How does a binder take hold of a largely helical surface where acidic, basic and nonpolar side chains lie close together? A charge that suits one spot may be repelled at the next, and a nonpolar group must fit without cutting polar neighbors off from water. That is the problem posed by this site on a DUF86 domain-containing protein from Candidatus Methanollivieraceae.

The target sequence is: MNELTRALVEALQKDLGFLAKGVIAHSCEEIEKNDSNLKKEDLPILFDHVEKRIAFIKDEITARRIVGQLSDRFG

The starting binder is a nanobody (VHH): QVQLVESGGGLVQAGGSLTLSCVASGRTSSIRAMGWFRQAPGKEREFVAAIRWGTGSTNYADSVKGRFTISRDDAKNTVYLQMNSLKPEETAVYYCAAMVRYGKLSLISAYAYWGQGTQVTVSS

Predicted starting complex, target first:
């Protein structure tokens, strides 16, 4: 897991706890990336997929709040 | 598939105030942020202010901090720019813009949809 991916997982743990790693890993797979080759330029499309996964787990309002916070921090 | 319509521009004396509005229509559920840019004659379009839809977090150009306030009305898909203590050098066409993918609020290339602009003229 590269430094970017690790930082994203850590940032999500506050809101998603144990699920954070899986959400990031699955979202990377959706964009044909993995936890070793993810780059900052991938984040706009990655965050679309992260949002959809969080919306399924929780709801759309919570997903947009969480991903908005990620985008503010890592954007 | 997002349409943006600005309003509220006009002529105002230096030191005065104006409120700009921008109404979004179409696929508004795709909006992640909305913002304001401006373009003075002979200059490049520059960032003024933006608000992230999910969090309500804001970003302002340094030149307008403390004088301009961006706000939103989620029910109306509308963003407002309150401009106070206006200066002549703030004369420009003001553009509303919408971001439909996540990106940096101040980055012009992150905004996919644009209004036609509204003229603000600040006289001495």
């Amino acid at each position: 897991m590269n430094e970017l991916t690790r930082a994203l997982v850590e940032a999500l743990q506050k809101d998603l706890g144990f699920l954070a790693k899986g959400v990031i890993a699955h979202s990377c797979e959706e964009i044909e990336k993995n936890d070793s080759n993810l780059k900052k330029e991938d984040l706009p499309i990655l965050f679309d997929h992260v949002e959809k996964r969080i919306a399924f787990i929780k709801d759309e309002i919570t997903a947009r709040r969480i991903v908005g916070q990620l985008s503010d921090r890592f954007g | 598939q997002v349409q943006l319509v600005e309003s509220g521009g006009g002529l105002v004396q230096a030191g005065g105030s104006l409120t700009l509005s921008c109404v979004a229509s179409g696929r508004t559920s795709s909006i992640r942020a909305m913002g304001w840019f401006r373009q003075a004659p002979g200059k490049e379009r520059e960032f003024v202010a933006a608000i992230r839809w999910g969090t309500g977090s804001t970003n302002y150009a340094d030149s307008v901090k403390g004088r301009f306030t961006i706000s939103r009305d989620d029910a109306k898909n509308t963003v407002y720019l309150q401009m106070n203590s206006l200066k002549p050098e703030e004369t420009a066409v003001y553009y509303c813009a919408a971001m439909v993918r996540y990106g940096k609020l101040s980055l012009i290339s992150a905004y996919a949809y644009w209004g036609q602009g509204t003229q603000v003229t600040v006289s001495s």

All structures and binding effects here are computed, not measured. Residues are numbered sequentially along each chain, not by an antibody scheme. Every mutation is in the binder, and each variant is made from and compared with the reference, the best design so far. The first reference is the starting nanobody, which has no reliably predicted placement on the target.

If the reference acquires tyrosine in place of Arg52, in CDR2, which way does predicted binding move? Downward. A flexible, positive side chain gives way to a neutral aromatic one, but neither design docks convincingly, so no contact can explain the drop. The starting design stays.

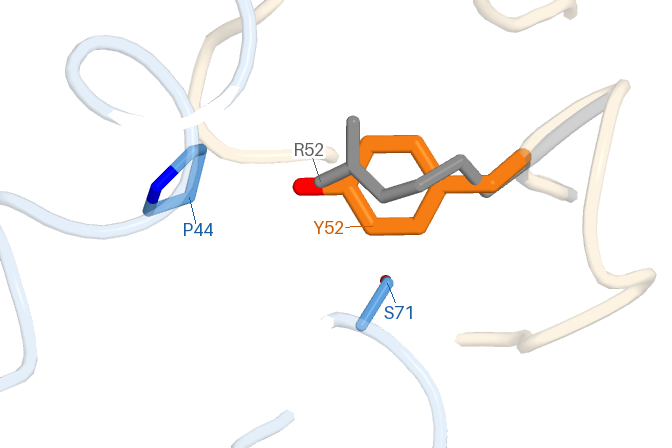
Tyrosine in place of Arg52 near target Pro44 and Ser71, with the old binder laid onto the new pose and, as in all close-ups, the old side chain gray, the new one orange and target residues blue. In every panel, a dashed line is a polar contact in that particular model; the text counts only contacts that most of the models share.

Is arginine in place of Ser29, in CDR1, positive, negative or null for predicted affinity? Null, most likely. The new residue makes a backbone hydrogen bond to target Arg64, but a plausible contact need not bring an overall gain. The mutation is not kept.

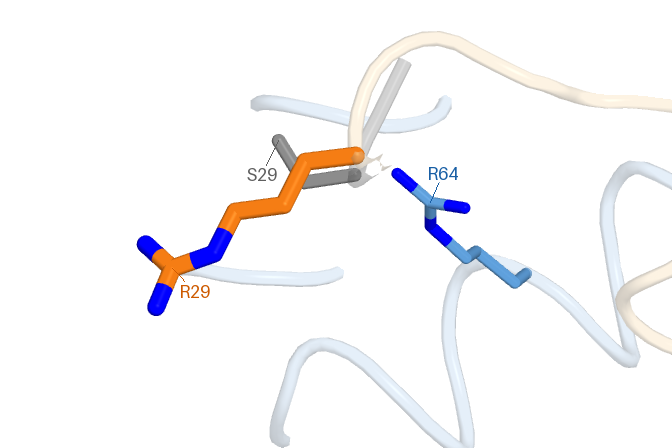
Arginine in place of Ser29, with target Arg64.

In which direction do leucine in place of Gly54, in CDR2, and tryptophan in place of Tyr102, in CDR3, push predicted binding? Upward. Where the starting pose was uncertain, Leu54 now rests against target Arg64. Trp102 nestles among target Phe47, Asp48, Glu51, Arg64, Val67 and Gly68 and hydrogen-bonds to Glu51. Tryptophan plausibly suits this mixed patch because it pairs a broad nonpolar face with a ring NH that can donate to a carboxylate. This variant cannot divide the credit between the mutations, and both enter the new reference.

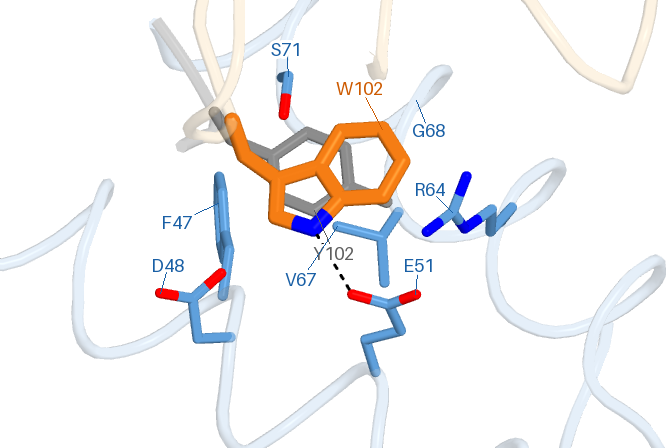
Tryptophan in place of Tyr102, with target Phe47, Asp48, Glu51, Arg64, Val67, Gly68 and Ser71.

Do arginine in place of Trp102 and valine in place of Gly103 weaken predicted binding? Yes, greatly. Trp102's packing and hydrogen bond give way to an uncertain pose. Arginine might seem a match for the target's acids, but it lacks the broad ring and could be repelled by target Arg64. Valine adds bulk where Gly103 only grazed target Ser71 and Asp72. Either mutation could be responsible, and both are discarded.

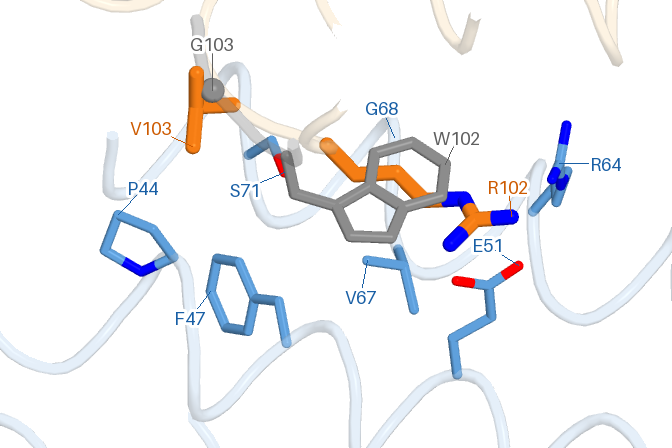
Arginine in place of Trp102 and valine in place of Gly103, laid onto the earlier design's pose, with target residues including Pro44, Phe47, Glu51 and Arg64.

Should tyrosine in place of Arg52, made on the present reference, be considered a downgrade in predicted binding? Yes, a large one. Here Arg52 lies against target Gly68, hydrogen-bonds to its backbone and forms a salt bridge with target Asp72. With tyrosine, no dependable pose emerges. A neutral ring cannot replace the charge pairing, which probably accounts for part of the loss. Arg52 stays.

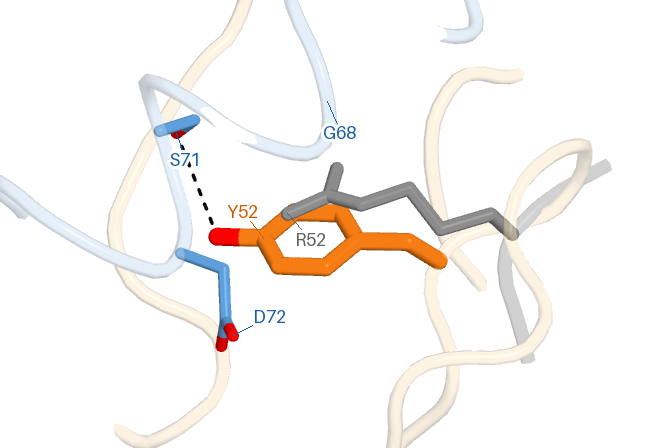
Tyrosine in place of Arg52, with target Gly68, Ser71 and Asp72.

For predicted binding, is asparagine in place of Leu54 an upgrade or a downgrade? A downgrade. Leucine leaned on target Arg64, whereas the asparagine variant cannot be placed with confidence. Arginine has a hydrocarbon stem beneath its charged tip, and leucine may cover that stem better than a polar amide can. Leucine is retained.

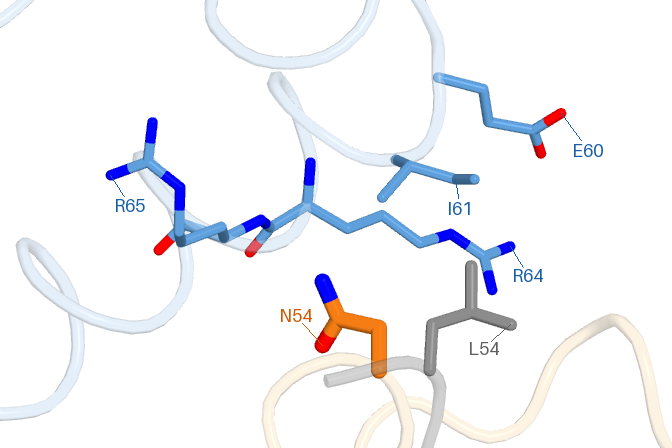
Asparagine in place of Leu54, with target Glu60, Ile61, Arg64 and Arg65.

Suppose the reference takes lysine in place of Arg101, in CDR3: where does binding go? Down, the prediction says. Arg101 only brushes target Pro44 and Ile45, yet with lysine the pose becomes uncertain. The charge is unchanged, and such faint contacts do not explain the result. Arg101 remains.

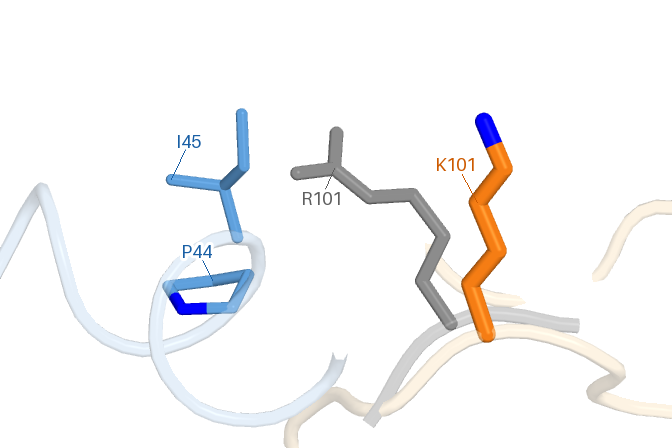
Lysine in place of Arg101, with target Pro44 and Ile45.

How should we rate tyrosine in place of Trp102 for predicted affinity? Negative, most likely. Tryptophan's fit between target Phe47 and Arg64 and its hydrogen bond to Glu51 are replaced by no reliable pose. Because Leu54 is still present, this reversal shows that tryptophan itself contributes. Tyrosine's smaller ring probably covers less of the patch, and its hydroxyl sits differently from the tryptophan NH. The reference stands.

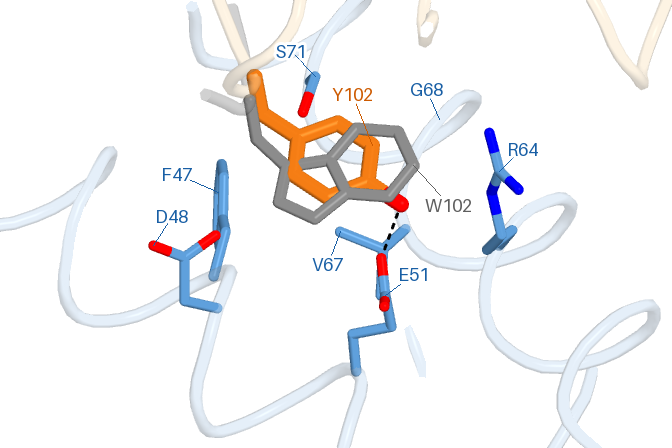
Tyrosine in place of Trp102, with target Phe47, Asp48, Glu51, Arg64, Val67, Gly68 and Ser71.

Which way does glutamine in place of Gly103 push predicted binding? Downward. Glycine makes only glancing contact with target Ser71 and Asp72, and the glutamine variant has no settled placement. There may be little room for a side chain here, or CDR3 may need a backbone shape that glycine adopts most easily. Glycine is kept.

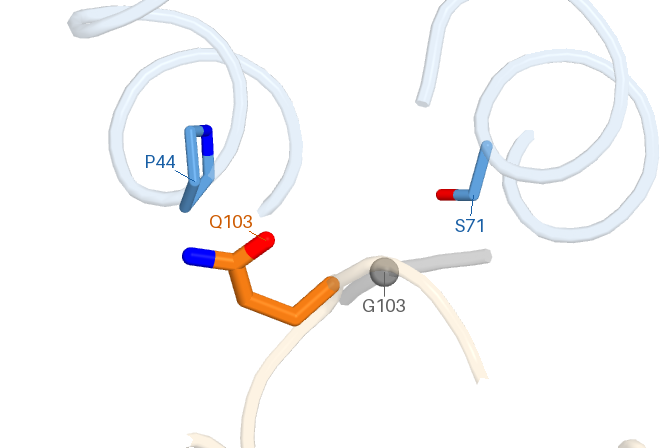
Glutamine in place of Gly103, with target Pro44 and Ser71.

Is predicted binding weakened by tyrosine in place of Arg52 together with phenylalanine in place of Trp102? Yes, by a wide margin, and the pose becomes unreliable. The variant gives up the arginine that pairs with target Asp72 and the ring NH available to target Glu51. Since tyrosine at 52 is very costly alone, phenylalanine's share is unknown. Neither is adopted.

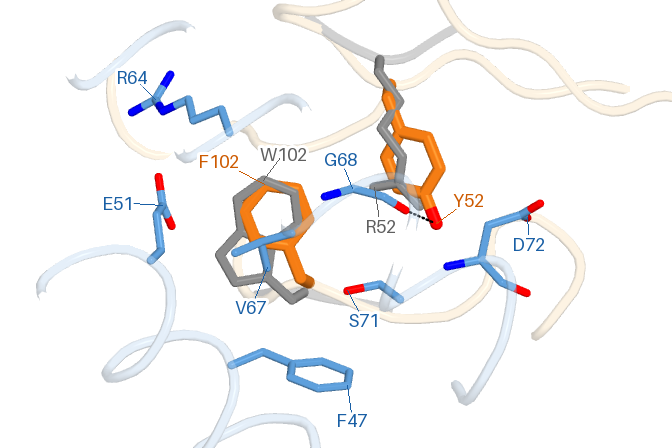
Phenylalanine in place of Trp102 and tyrosine in place of Arg52, with target residues including Phe47, Glu51, Gly68 and Asp72.

Would glycine in place of Arg32, in CDR1, combined with tyrosine in place of Leu54 count as a downgrade? Yes, a steep one is predicted. Arg32 formed salt bridges with target Asp48 and Glu51, despite lying near the like charge of target Arg64, and Leu54 sat against that arginine. The variant has no convincing pose. Losing the charge pairing and enlarging residue 54 could each hurt, and the reference is unchanged.

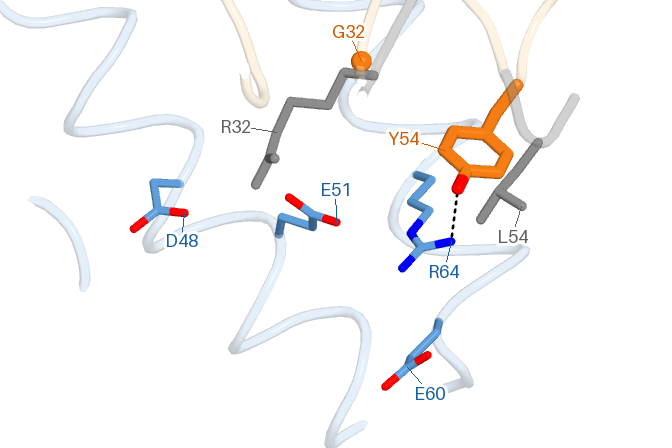
Tyrosine in place of Leu54 and glycine in place of Arg32, with target Asp48, Glu51, Glu60 and Arg64.

Is aspartate in place of Gly56, in CDR2, an upgrade or a downgrade for predicted binding? An upgrade, and a large one. Neither residue touches the target consistently, but contacts shift elsewhere. Binder Thr55 now meets target Arg64, Trp102 adds a hydrogen bond to target Asp48, and binder Lys104 settles against target Asp72, while Arg32 loses its salt bridge to target Glu51.

The effect therefore looks indirect. Aspartate might steady the loop, or its negative charge might favor an approach to the target's arginines, but the contacts establish neither explanation. This variant becomes the reference.

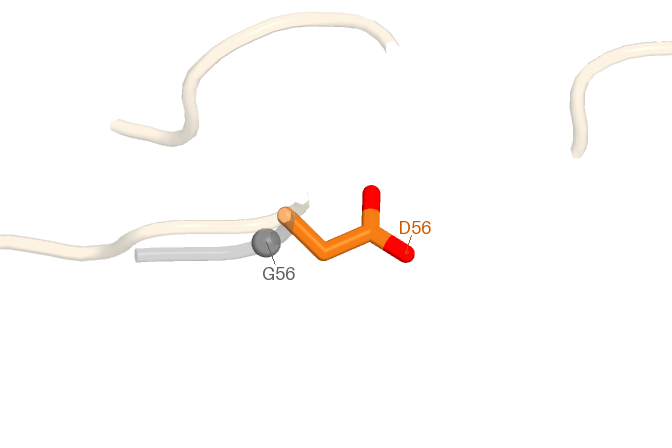
Aspartate in place of Gly56, with no target residue close enough to be drawn.

If this reference acquires tyrosine in place of Arg52 and serine in place of Lys104, in CDR3, which way does predicted binding move? Sharply downward. Arg52 engaged target Gly68 and Asp72, Lys104 lay along target Asp72 and Gly75, and the variant no longer docks reliably. Removing positive charge beside an acid is a plausible cause, although serine's own effect is not isolated. Both mutations are dropped.

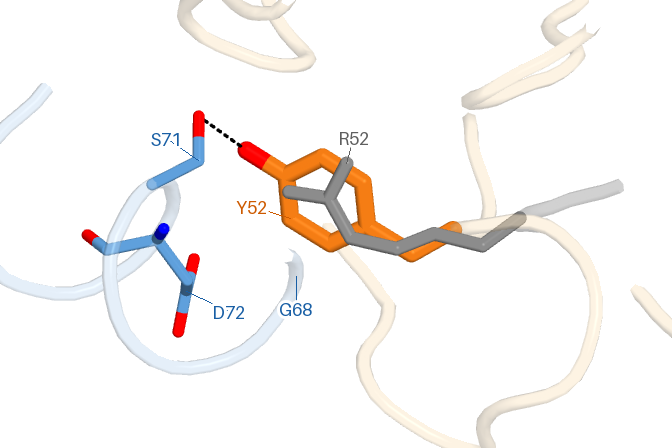
Tyrosine in place of Arg52, with target Gly68, Ser71 and Asp72.

Would you rate tryptophan in place of Leu54 as positive, negative or null for predicted affinity? Negative, most likely. In this reference leucine touches both Ile61 and Arg64 of the target, while tryptophan keeps only Arg64. A compact, branched side chain seems to fit this spot better than a large, flat ring. Leu54 stays.

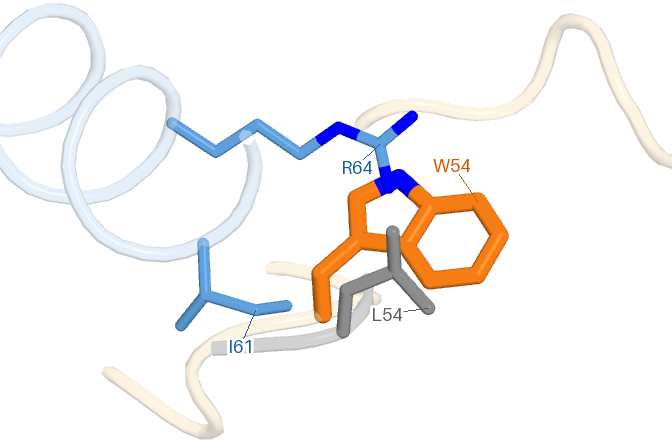
Tryptophan in place of Leu54, with target Ile61 and Arg64.

In which direction does lysine in place of Arg32 push predicted binding? Upward. Lysine preserves the salt bridge with target Asp48, though it also sits near the positive charge of target Arg64. Its slimmer tip may be easier to accommodate, but the contacts do not explain the gain. Lys32 is carried into the new reference.

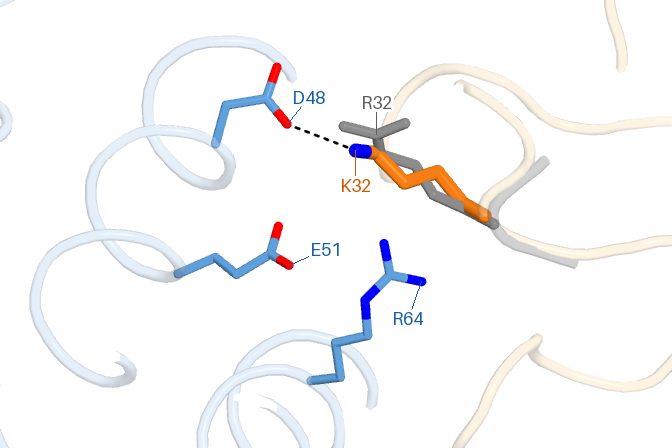
Lysine in place of Arg32, with target Asp48, Glu51 and Arg64.

Do tyrosine in place of Leu54 and leucine in place of Gly103 weaken predicted binding? Yes, severely. Tyr54 keeps target Arg64 but loses Ile61, and Leu103 reaches target Pro44 where glycine skimmed Ser71 and Asp72. Trp102 gains contact with target Ser71, while Arg52 loses its hydrogen bond to the target Gly68 backbone. The added bulk appears to shift the interface, though the blame cannot be divided. Neither mutation is kept.

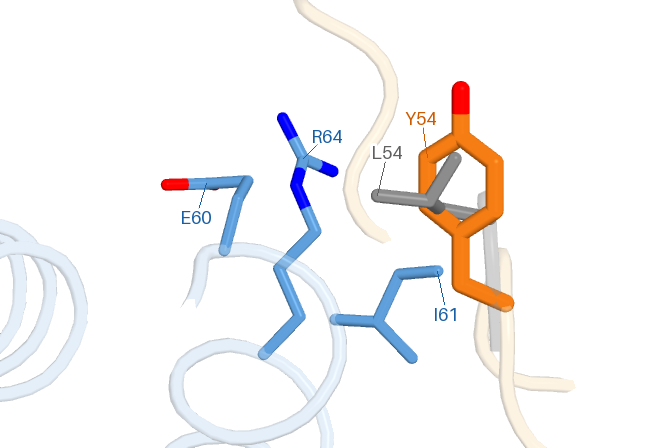
Tyrosine in place of Leu54, with target Glu60, Ile61 and Arg64.

With Lys32 now present, should tryptophan in place of Leu54 be considered a downgrade? Yes, the prediction is again weaker binding. The ring lies against target Arg64 but gives up leucine's contact with Ile61. Seeing this in both backgrounds supports the idea that shape matters more here than size, and leucine remains.

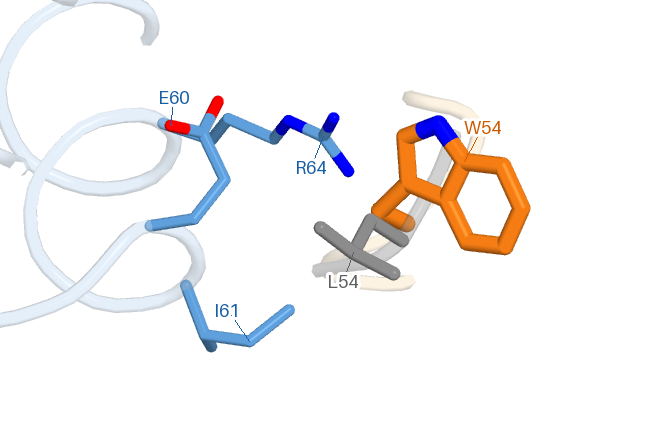
Tryptophan in place of Leu54, with target Glu60, Ile61 and Arg64.

For predicted binding, is alanine in place of Gly103 an upgrade or a downgrade? A downgrade. Alanine still grazes target Ser71 but no longer Asp72, and binder Leu105 loses its backbone hydrogen bond to that aspartate. Even a methyl group seems enough to disturb this stretch of CDR3, in keeping with the results for larger residues. Gly103 stays.

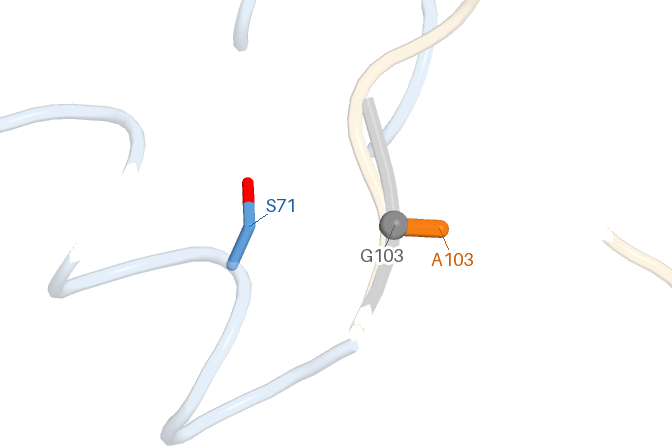
Alanine in place of Gly103, with target Ser71.

Imagine the reference with leucine in place of Arg52: where does predicted binding go? Downward. Leucine still lies against target Gly68, but cannot make arginine's hydrogen bond to that backbone or its salt bridge with target Asp72. Binder Ile31 and Trp53 gain backbone hydrogen bonds to target Arg64, and Trp102 reaches target Ser71. Meanwhile Leu54 leaves target Arg64, Thr55 leaves target Arg65, and Trp102 loses its hydrogen bond to target Asp48. As with tyrosine, packing apparently cannot stand in for arginine's polar tip, so the mutation is set aside.

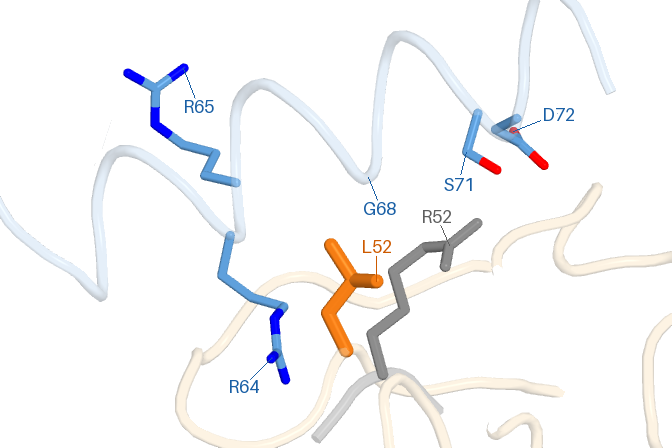
Leucine in place of Arg52, with target Arg64, Arg65, Gly68, Ser71 and Asp72.

The best design overall is thus the reference carrying Lys32, Leu54, Asp56 and Trp102. It is predicted to bind far better than the start, with a confidently modelled interface.

Its sequence is: QVQLVESGGGLVQAGGSLTLSCVASGRTSSIKAMGWFRQAPGKEREFVAAIRWLTDSTNYADSVKGRFTISRDDAKNTVYLQMNSLKPEETAVYYCAAMVRWGKLSLISAYAYWGQGTQVTVSS

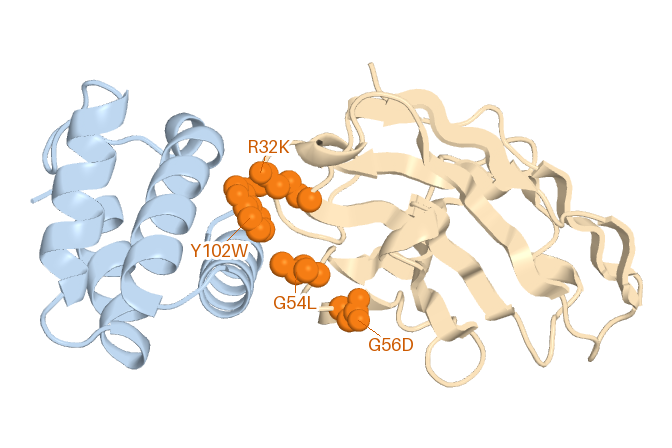
The whole final complex, with the target pale blue, the binder pale orange and the side chains that differ from the start as orange spheres.

What does this target want from a binder? The predictions favor tryptophan at binder position 102, spreading across target Phe47, Arg64, Val67 and Gly68 and hydrogen-bonding with Asp48 and Glu51. They favor positive partners for the target's acids, with Arg52 reaching Asp72 and the Gly68 backbone, and lysine, in preference to arginine, at 32 opposite Asp48. Position 54 does best with a compact nonpolar leucine against target Ile61 and Arg64, while binder Thr55 lies along Arg64 and Arg65.

In CDR3, the predictions favor keeping Arg101 by target Pro44, and glycine at 103, which appears to let Leu105 make its backbone hydrogen bond to target Asp72. Binder Lys104 rests on Asp72 and Gly75, though it was never changed alone. Aspartate at 56 is strongly favored even without a steady contact.

The predictions argue against neutral replacements for Arg52, aromatic bulk or a polar amide at 54, lysine at 101, a smaller ring at 102, and every side chain tried at 103.